# Fitting a minibinder to a streptococcal MutR regulator

A protein surface that mixes oily side chains with charged and polar ones poses a double problem: a binder must cover the nonpolar patches while leaving the polar groups either partnered or in water. The target here, a MutR-family positive transcriptional regulator from Streptococcus, presents such a surface, built mostly from helices. All structures and outcomes below are computed predictions, not experimental measurements.

Target sequence: MEQIGKVFRQLRESRNISLRQATGGQFSPSMLSRFETGQSELSVGKFLFALENISASVEEILFLARGFQYDTDSELRKEITDILDPKNIAPLEDLYRKEYQKYANSQNKQKHILNAIMIKSYMKSMDETVELTREEGEVLHDYLFSTEIWGEL

Starting minibinder, 80 residues: SDDIFDKLFNIRRKIRRFFKKYEDDDDDDDDDDEDIFAFKQILKYFKDELEEILKDSDIFSPFHRLIPFFILLLDYKKKR

Co-folded model of the target and the binder:
Amino acid sequence: MEQIGKVFRQLRESRNISLRQATGGQFSPSMLSRFETGQSELSVGKFLFALENISASVEEILFLARGFQYDTDSELRKEITDILDPKNIAPLEDLYRKEYQKYANSQNKQKHILNAIMIKSYMKSMDETVELTREEGEVLHDYLFSTEIWGEL
Amino acid sequence: SDDIFDKLFNIRRKIRRFFKKYEDDDDDDDDDDEDIFAFKQILKYFKDELEEILKDSDIFSPFHRLIPFFILLLDYKKKR
């Protein structure tokens, strides 16, 4: 819900369309603004009308929102960038081991192995010999070919 | 004009078409190294276009993970 409004705002602004233009005189620009900031909901009719006014489809909004919904934990990204050192891979290796242990010991397995794979992508940028395990490769393949990410269009 | 929708959907379509090769397990095309190189160029282009279009946006973050993931999967498949 909140992410749909964010995606709409970004798409509208990227096309240089004002709140007034997007509402088309059918409802207030302030109502659309509150929807975009997650402060209120917008009825389906108003949402679909606003989409048409920015030349967007429901499919396009869902595609962008699904990308946002499948993002890694923002805390993990911050943790990686805080310890990133081009001269020293060891902090990344430690973080990978911690996340992999969470994967091995948790009921939310896929989240943790995807986090570990994300850490490994940074490790590989520093050391080309870094490789996915067979399990990591299979999980990553299934994740990336999931229809949840791509939709049917 | 630079329509973000057209760019994103063109990039998405190219990625889906390219990954269709990996789903079929068909050995008719033996140019895996050329395919991997071409796909990495598509991912680089996609990354550059996405960063340019969405530079003021938190939504940019989800697409950052996908590109490293695709590259990592390609390298894994190449060694198989």

The binder meets the target through helix 1, helix 3 and the loops leading into them. Each design adds substitutions to the best binder so far, called the parent. Substitutions always refer to the binder.

## Helix 1 and the helix 3 entrance

The R16Y variant's predicted affinity stays about level with the parent's. Binder Arg16 lies against target Trp150, whereas the tyrosine lies against target Phe145. One aromatic partner seems to replace another for no net benefit, and the substitution is not kept.

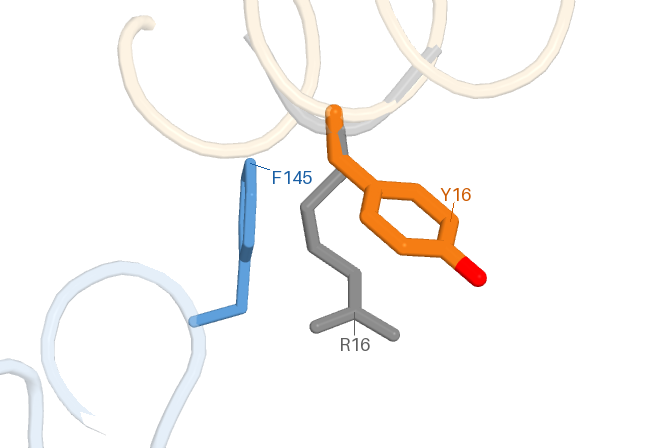
R16Y near target Phe145, with the old binder overlaid on the new pose, the old side chain gray, the new one orange and the target blue. The close-ups each come from a single predicted structure, whose polar contacts are dashed; the text goes by what most predictions agree on, which may be fewer bonds.

With L8Q/Y22F/D58E, the binder is predicted to bind less readily. In the parent, Leu8 touches target Phe63, Tyr22 grazes target Phe145, and Asp58 has no lasting partner. The variant cannot be placed reliably on the target, so its contacts offer no explanation. The parent stays.

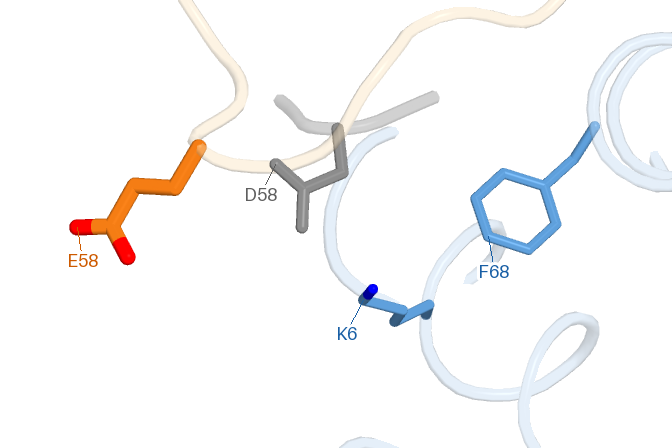
D58E near target Lys6 and Phe68, with the variant overlaid on the earlier pose.

Computed affinity following R12Y turns out higher. Binder Arg12 rests on target Phe63 and Trp150; the tyrosine rests on target Phe63 and Phe145 and hydrogen-bonds to target Arg66. A ring plausibly suits these aromatic neighbours better than a flexible, charged chain does. This design becomes the parent.

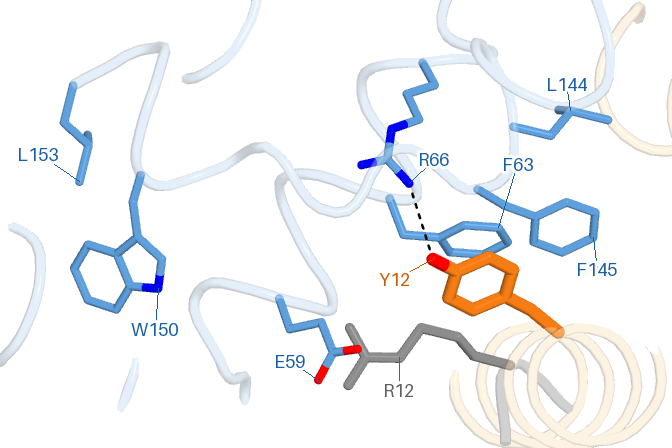
R12Y among target Phe63, Arg66, Phe145 and Trp150.

Introduced into the parent, R13Y/F63M/L66M produces a predicted loss in binding and is dropped. Binder Tyr13 gains a hydrogen bond to target Glu59, and Met66 trades target Phe63 for Leu144. The binder's own Phe63 spans target Val7, Gln10, Leu64 and Phe68, of which methionine keeps only Leu64. Losing that broad ring may be the cost, though it is not tested alone.

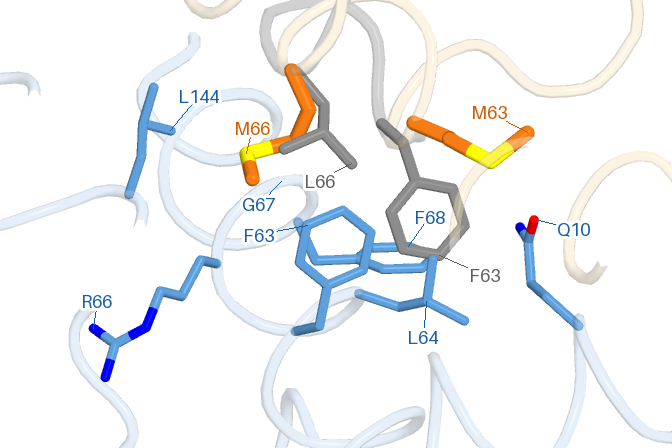
F63M/L66M near target Gln10, Phe63, Leu64, Phe68 and Leu144.

## The polar margins

The D6S/D75S/K77Y variant is expected to bind more strongly. Binder Asp6 forms a salt bridge with target Arg15 but sits near the like charge of target Glu60; serine hydrogen-bonds to Arg15 without that repulsion. Binder Ser75 hydrogen-bonds to target Lys124 and Glu131, where aspartate merely touches Lys124, and binder Tyr77 adds a hydrogen bond at target His141. Neutral hydroxyls may suit these mixed surroundings because they both donate and accept hydrogen bonds. All three substitutions carry forward, with their separate shares unknown.

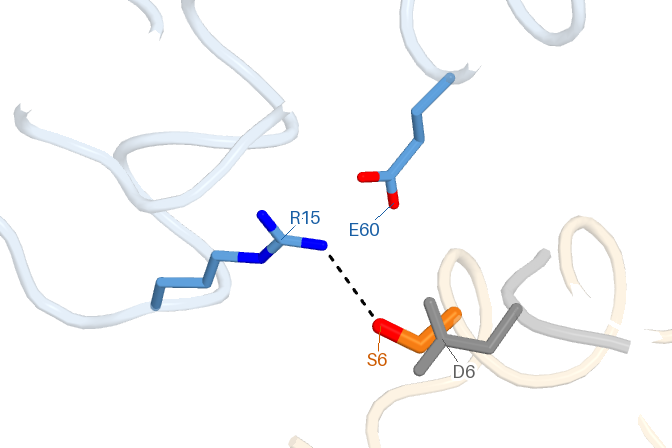
D6S beside target Arg15 and Glu60.

The binder carrying F39Y/D56E/P68R outperforms the parent in modelled binding and replaces it. Binder positions 39 and 56, in helix 2, make no persistent target contact before or after. Binder Pro68 only brushes target Ser121, whereas arginine hydrogen-bonds to target Ser121, Tyr122 and Ser125, including the Ser121 backbone. These contacts suggest a role for position 68, but this design cannot separate the three changes.

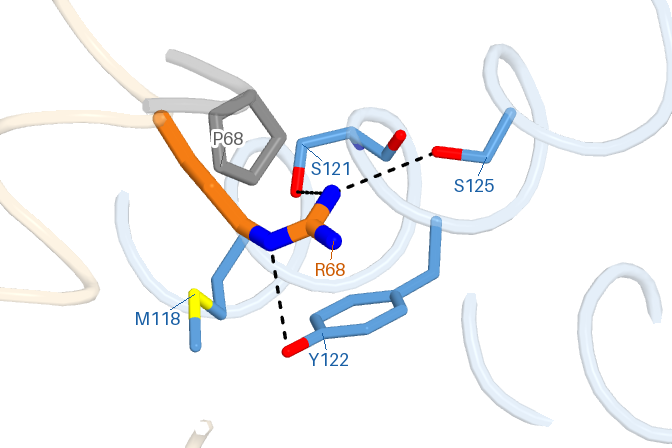
P68R beside target Met118, Ser121, Tyr122 and Ser125.

## Along the faces of helices 1 and 3

The I59N/Y76L/Y77H variant's predicted affinity sinks far below the parent's. Binder Ile59 nestles among target Arg77, Ile80, Thr81 and Tyr122, while asparagine hardly reaches Arg77. Binder Leu76 keeps target Leu132 and picks up Lys124 but loses Arg134 and Gly137, and binder His77 lets go of target His141. Contact thins at both ends of helix 3, which may explain the size of the drop. None of these is kept.

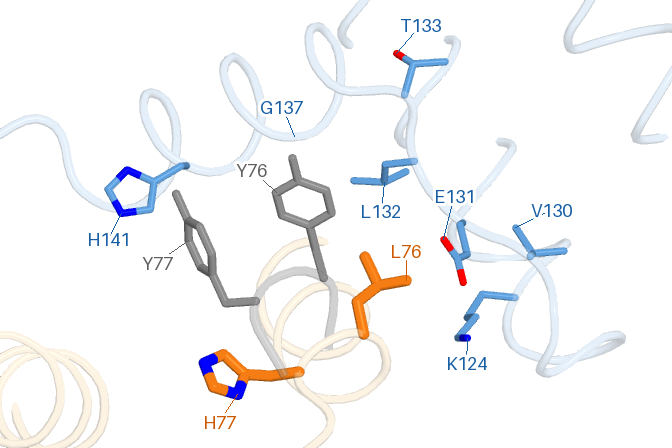
Y76L/Y77H near target Lys124, Leu132, Gly137 and His141.

With F5W/L72T/L73V, the binder is predicted to bind less readily, so the parent stands. Although larger, binder Trp5 keeps only target Leu11 and Leu64, losing Glu60 and Phe63. Binder Thr72 gives up target Lys120, Ser121 and Lys124, and Val73 gives up target Gly137, His141 and Phe145, each gaining a leucine contact instead. These shorter, beta-branched residues also favor helices less than leucine does, which could contribute.

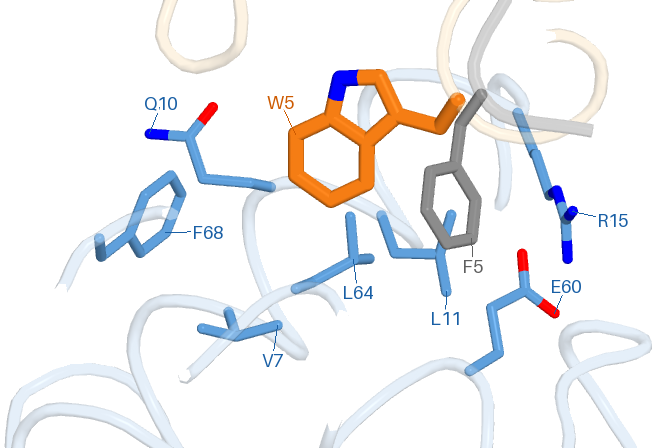
F5W among target Leu11, Arg15, Glu60 and Leu64.

Computed affinity following R68K is essentially unchanged. The binder's lysine still lies along target Ser121 and Tyr122 and hydrogen-bonds to the Ser121 backbone and Ser125. The missing hydrogen bond to Tyr122 seems dispensable when a long, positive side chain preserves the rest. The parent retains arginine.

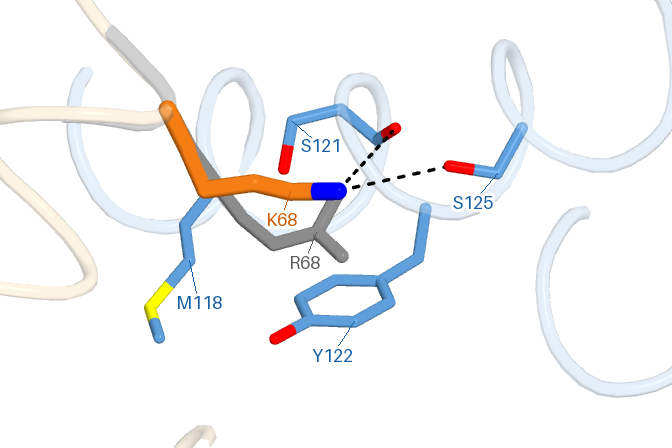
R68K beside target Ser121, Tyr122 and Ser125.

Introduced into the parent, Y12F/L66I/Y76I brings a predicted loss in binding and is set aside. Binder Phe12 keeps target Phe63 but exchanges Phe145 for Trp150. Binder Leu66 covers target Phe63, Gly67 and Phe68, whereas isoleucine meets only target Leu144, a reminder that isomers can fit differently. Binder Ile76 retains just target Leu132. Any of these changes could be responsible.

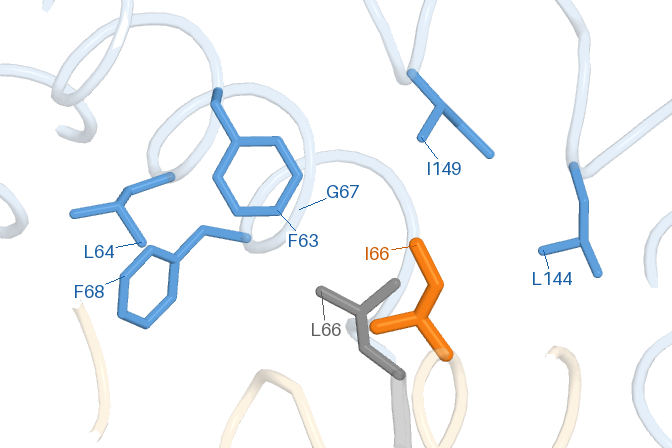
L66I among target Phe63, Gly67, Phe68 and Leu144.

The R68A variant is expected to bind less strongly and is not adopted. Alanine scarcely reaches target Ser121, and the side-chain hydrogen bonds to target Ser121, Tyr122 and Ser125 disappear. Since alanine is an excellent helix former, this position appears to need reach and hydrogen-bond donors as well as a helical backbone.

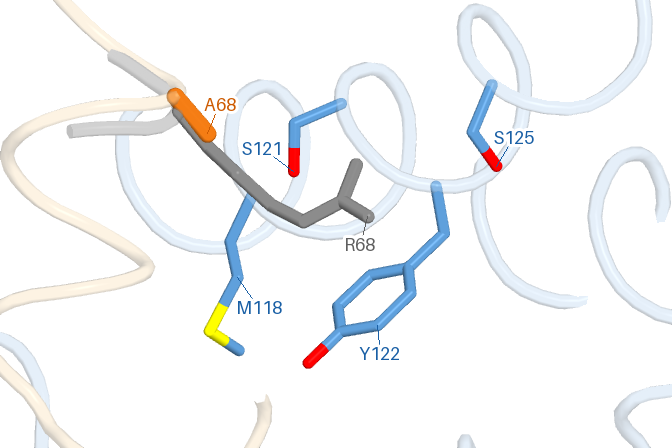
R68A beside target Ser121, Tyr122 and Ser125.

The binder carrying F69I/Y76N/K79D falls far short of the parent in modelled binding and is discarded. Binder Phe69 fills a hydrophobic pocket of target Leu114, Ile117, Met118, Leu140, Tyr143 and Leu144; isoleucine touches only target Tyr70, Met118 and Leu140. Binder Asn76 loses target Arg134 and Gly137. Binder Asp79 puts a negative charge beside target Glu131, where lysine makes a salt bridge. Poorer filling and repulsion plausibly add up.

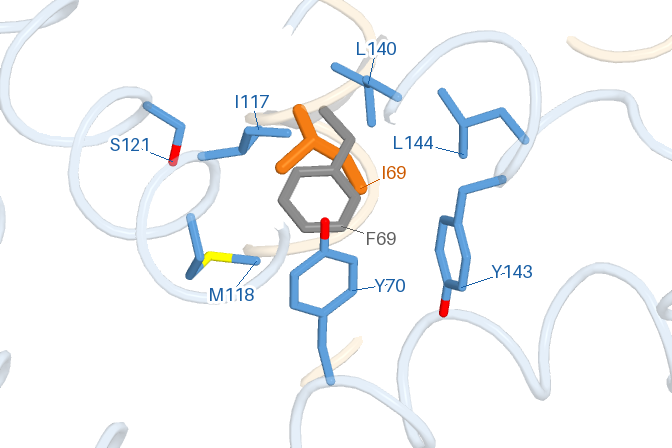
F69I among target Tyr70, Ile117, Met118, Leu140, Tyr143 and Leu144.

The R16Q/I59L/L73F variant's predicted affinity drops far below that of the parent, which stays. Binder Gln16 loses the salt bridge that Arg16 now makes with target Glu59. Binder Leu59 keeps only target Thr81, losing even the backbone hydrogen bond to target Arg77. Binder Phe73 remains well surrounded by target Leu140, His141, Leu144 and Phe145. The evident losses lie at positions 16 and 59, although a cost from the larger ring cannot be excluded.

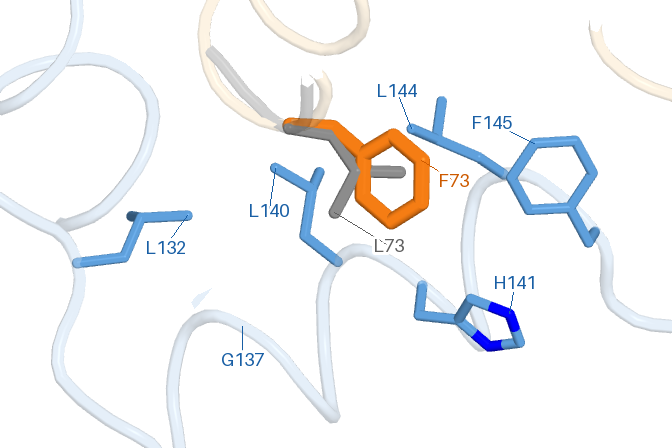
L73F among target Leu140, His141, Leu144 and Phe145.

With Y12D alone, the binder is predicted to bind less readily, so tyrosine stays. Aspartate still touches target Phe63 but no longer Phe145, and binder Arg16 loses its salt bridge to target Glu59. Both charged residues tried at position 12 fare worse than tyrosine, suggesting that this patch prefers a large, neutral ring.

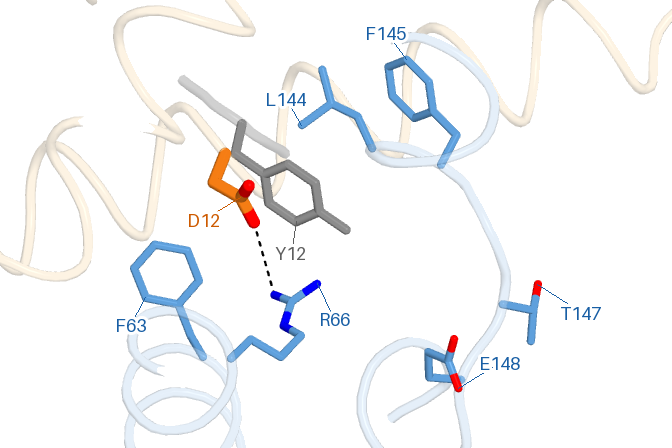
Y12D near target Phe63, Arg66, Phe145 and Glu148.

Computed affinity following F5K comes out lower, and phenylalanine is retained. Binder Phe5 contacts target Leu11, Glu60, Phe63 and Leu64, while lysine keeps only Leu64. Binder Asp3 and Ser6 also lose their hold on target Arg15. A slender, positive chain probably covers this patch poorly and may unsettle the nearby arginine.

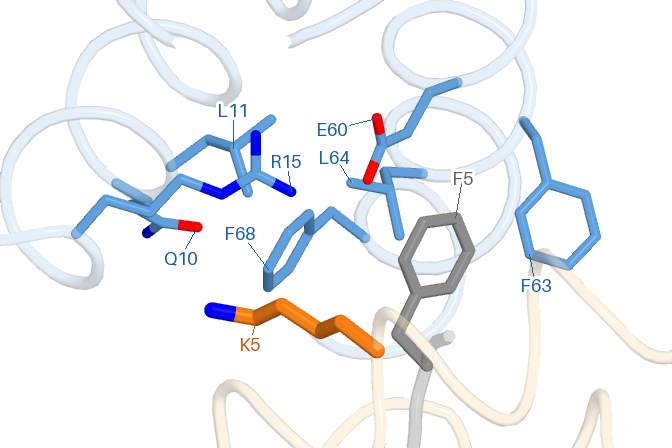
F5K among target Leu11, Arg15, Glu60, Phe63 and Leu64.

## Around target Tyr122 and the binder loop

Introduced into the parent, R68P produces a predicted loss in binding and is not kept. Proline touches target Ser121 but makes none of arginine's hydrogen bonds, and it may also strain helix 3. Because F39Y/D56E remain in place, this reversal isolates position 68 and supports crediting arginine in the earlier gain.

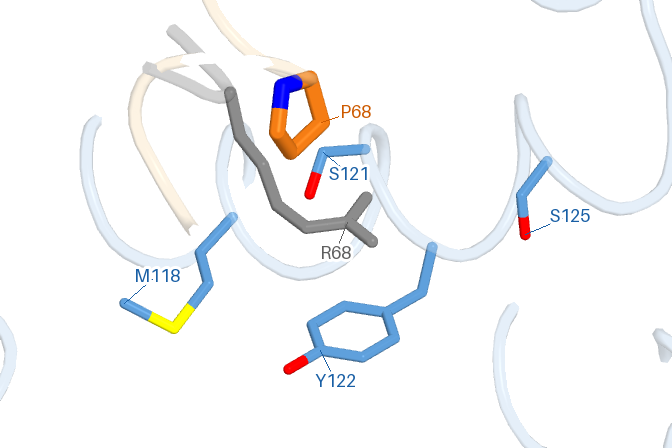
R68P beside target Ser121, Tyr122 and Ser125.

The I59T/F60W/S75F variant is expected to bind far less strongly and is rejected. The parent's Ile59 and Phe60 both rest on target Arg77 and Thr81, but neither replacement holds a stable target contact. Binder Phe75 lies against target Lys124 without serine's hydrogen bonds to that residue and Glu131. A loosened loop and lost polar pairing may both contribute.

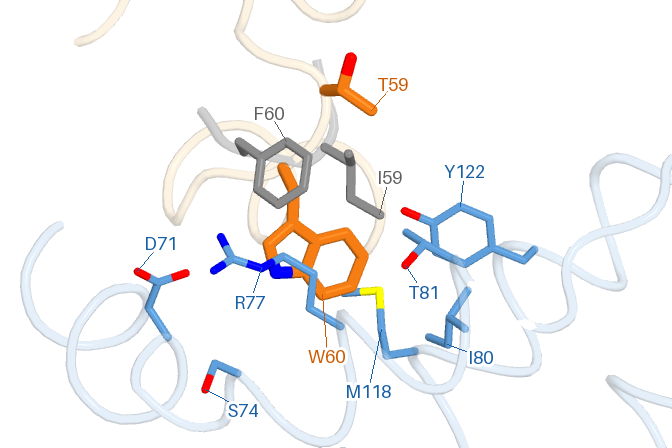
I59T/F60W near target Arg77, Ile80, Thr81 and Tyr122.

## The whole interface

The best design carries D6S/R12Y/F39Y/D56E/P68R/D75S/K77Y. It is predicted to bind far better than the starting binder, with a confidently modelled interface.

Its sequence: SDDIFSKLFNIYRKIRRFFKKYEDDDDDDDDDDEDIFAYKQILKYFKDELEEILKESDIFSPFHRLIRFFILLLSYYKKR

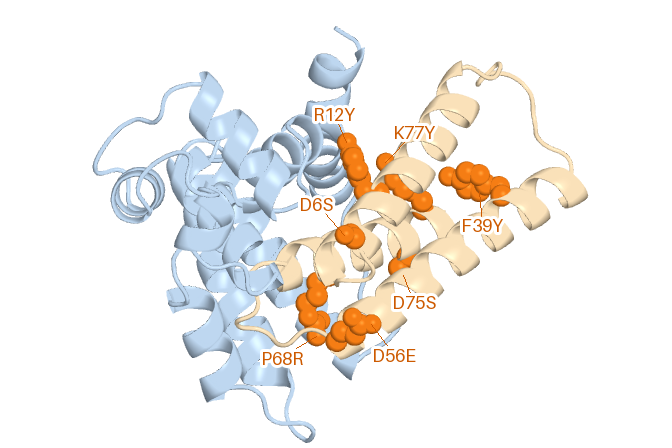
The final complex, with the target pale blue, the binder pale orange and side chains that differ from the start as orange spheres.

The predictions favor a broad aromatic and aliphatic core. On binder helix 1, single substitutions support Phe5 against target Leu11 and Leu64, and Tyr12 against target Phe63 and Phe145. The models also favor keeping binder Ile59 and Phe60 in the loop, rings at 63, 69 and 76, and leucines at 66, 72 and 73, although this evidence comes from contacts and grouped substitutions.

Around that core, they favor a long, positive hydrogen-bond donor at binder position 68, either arginine or lysine, to reach target Ser121 and Ser125. Hydroxyl side chains at binder positions 6, 75 and 77 are favored as a set, and binder Lys79 complements target Glu131. The predictions argue against replacing the rings at 5 and 12 with charged residues, and against alanine or proline at 68. More tentatively, they discourage shrinking or rebranching the core side chains, even when the replacement is just as hydrophobic.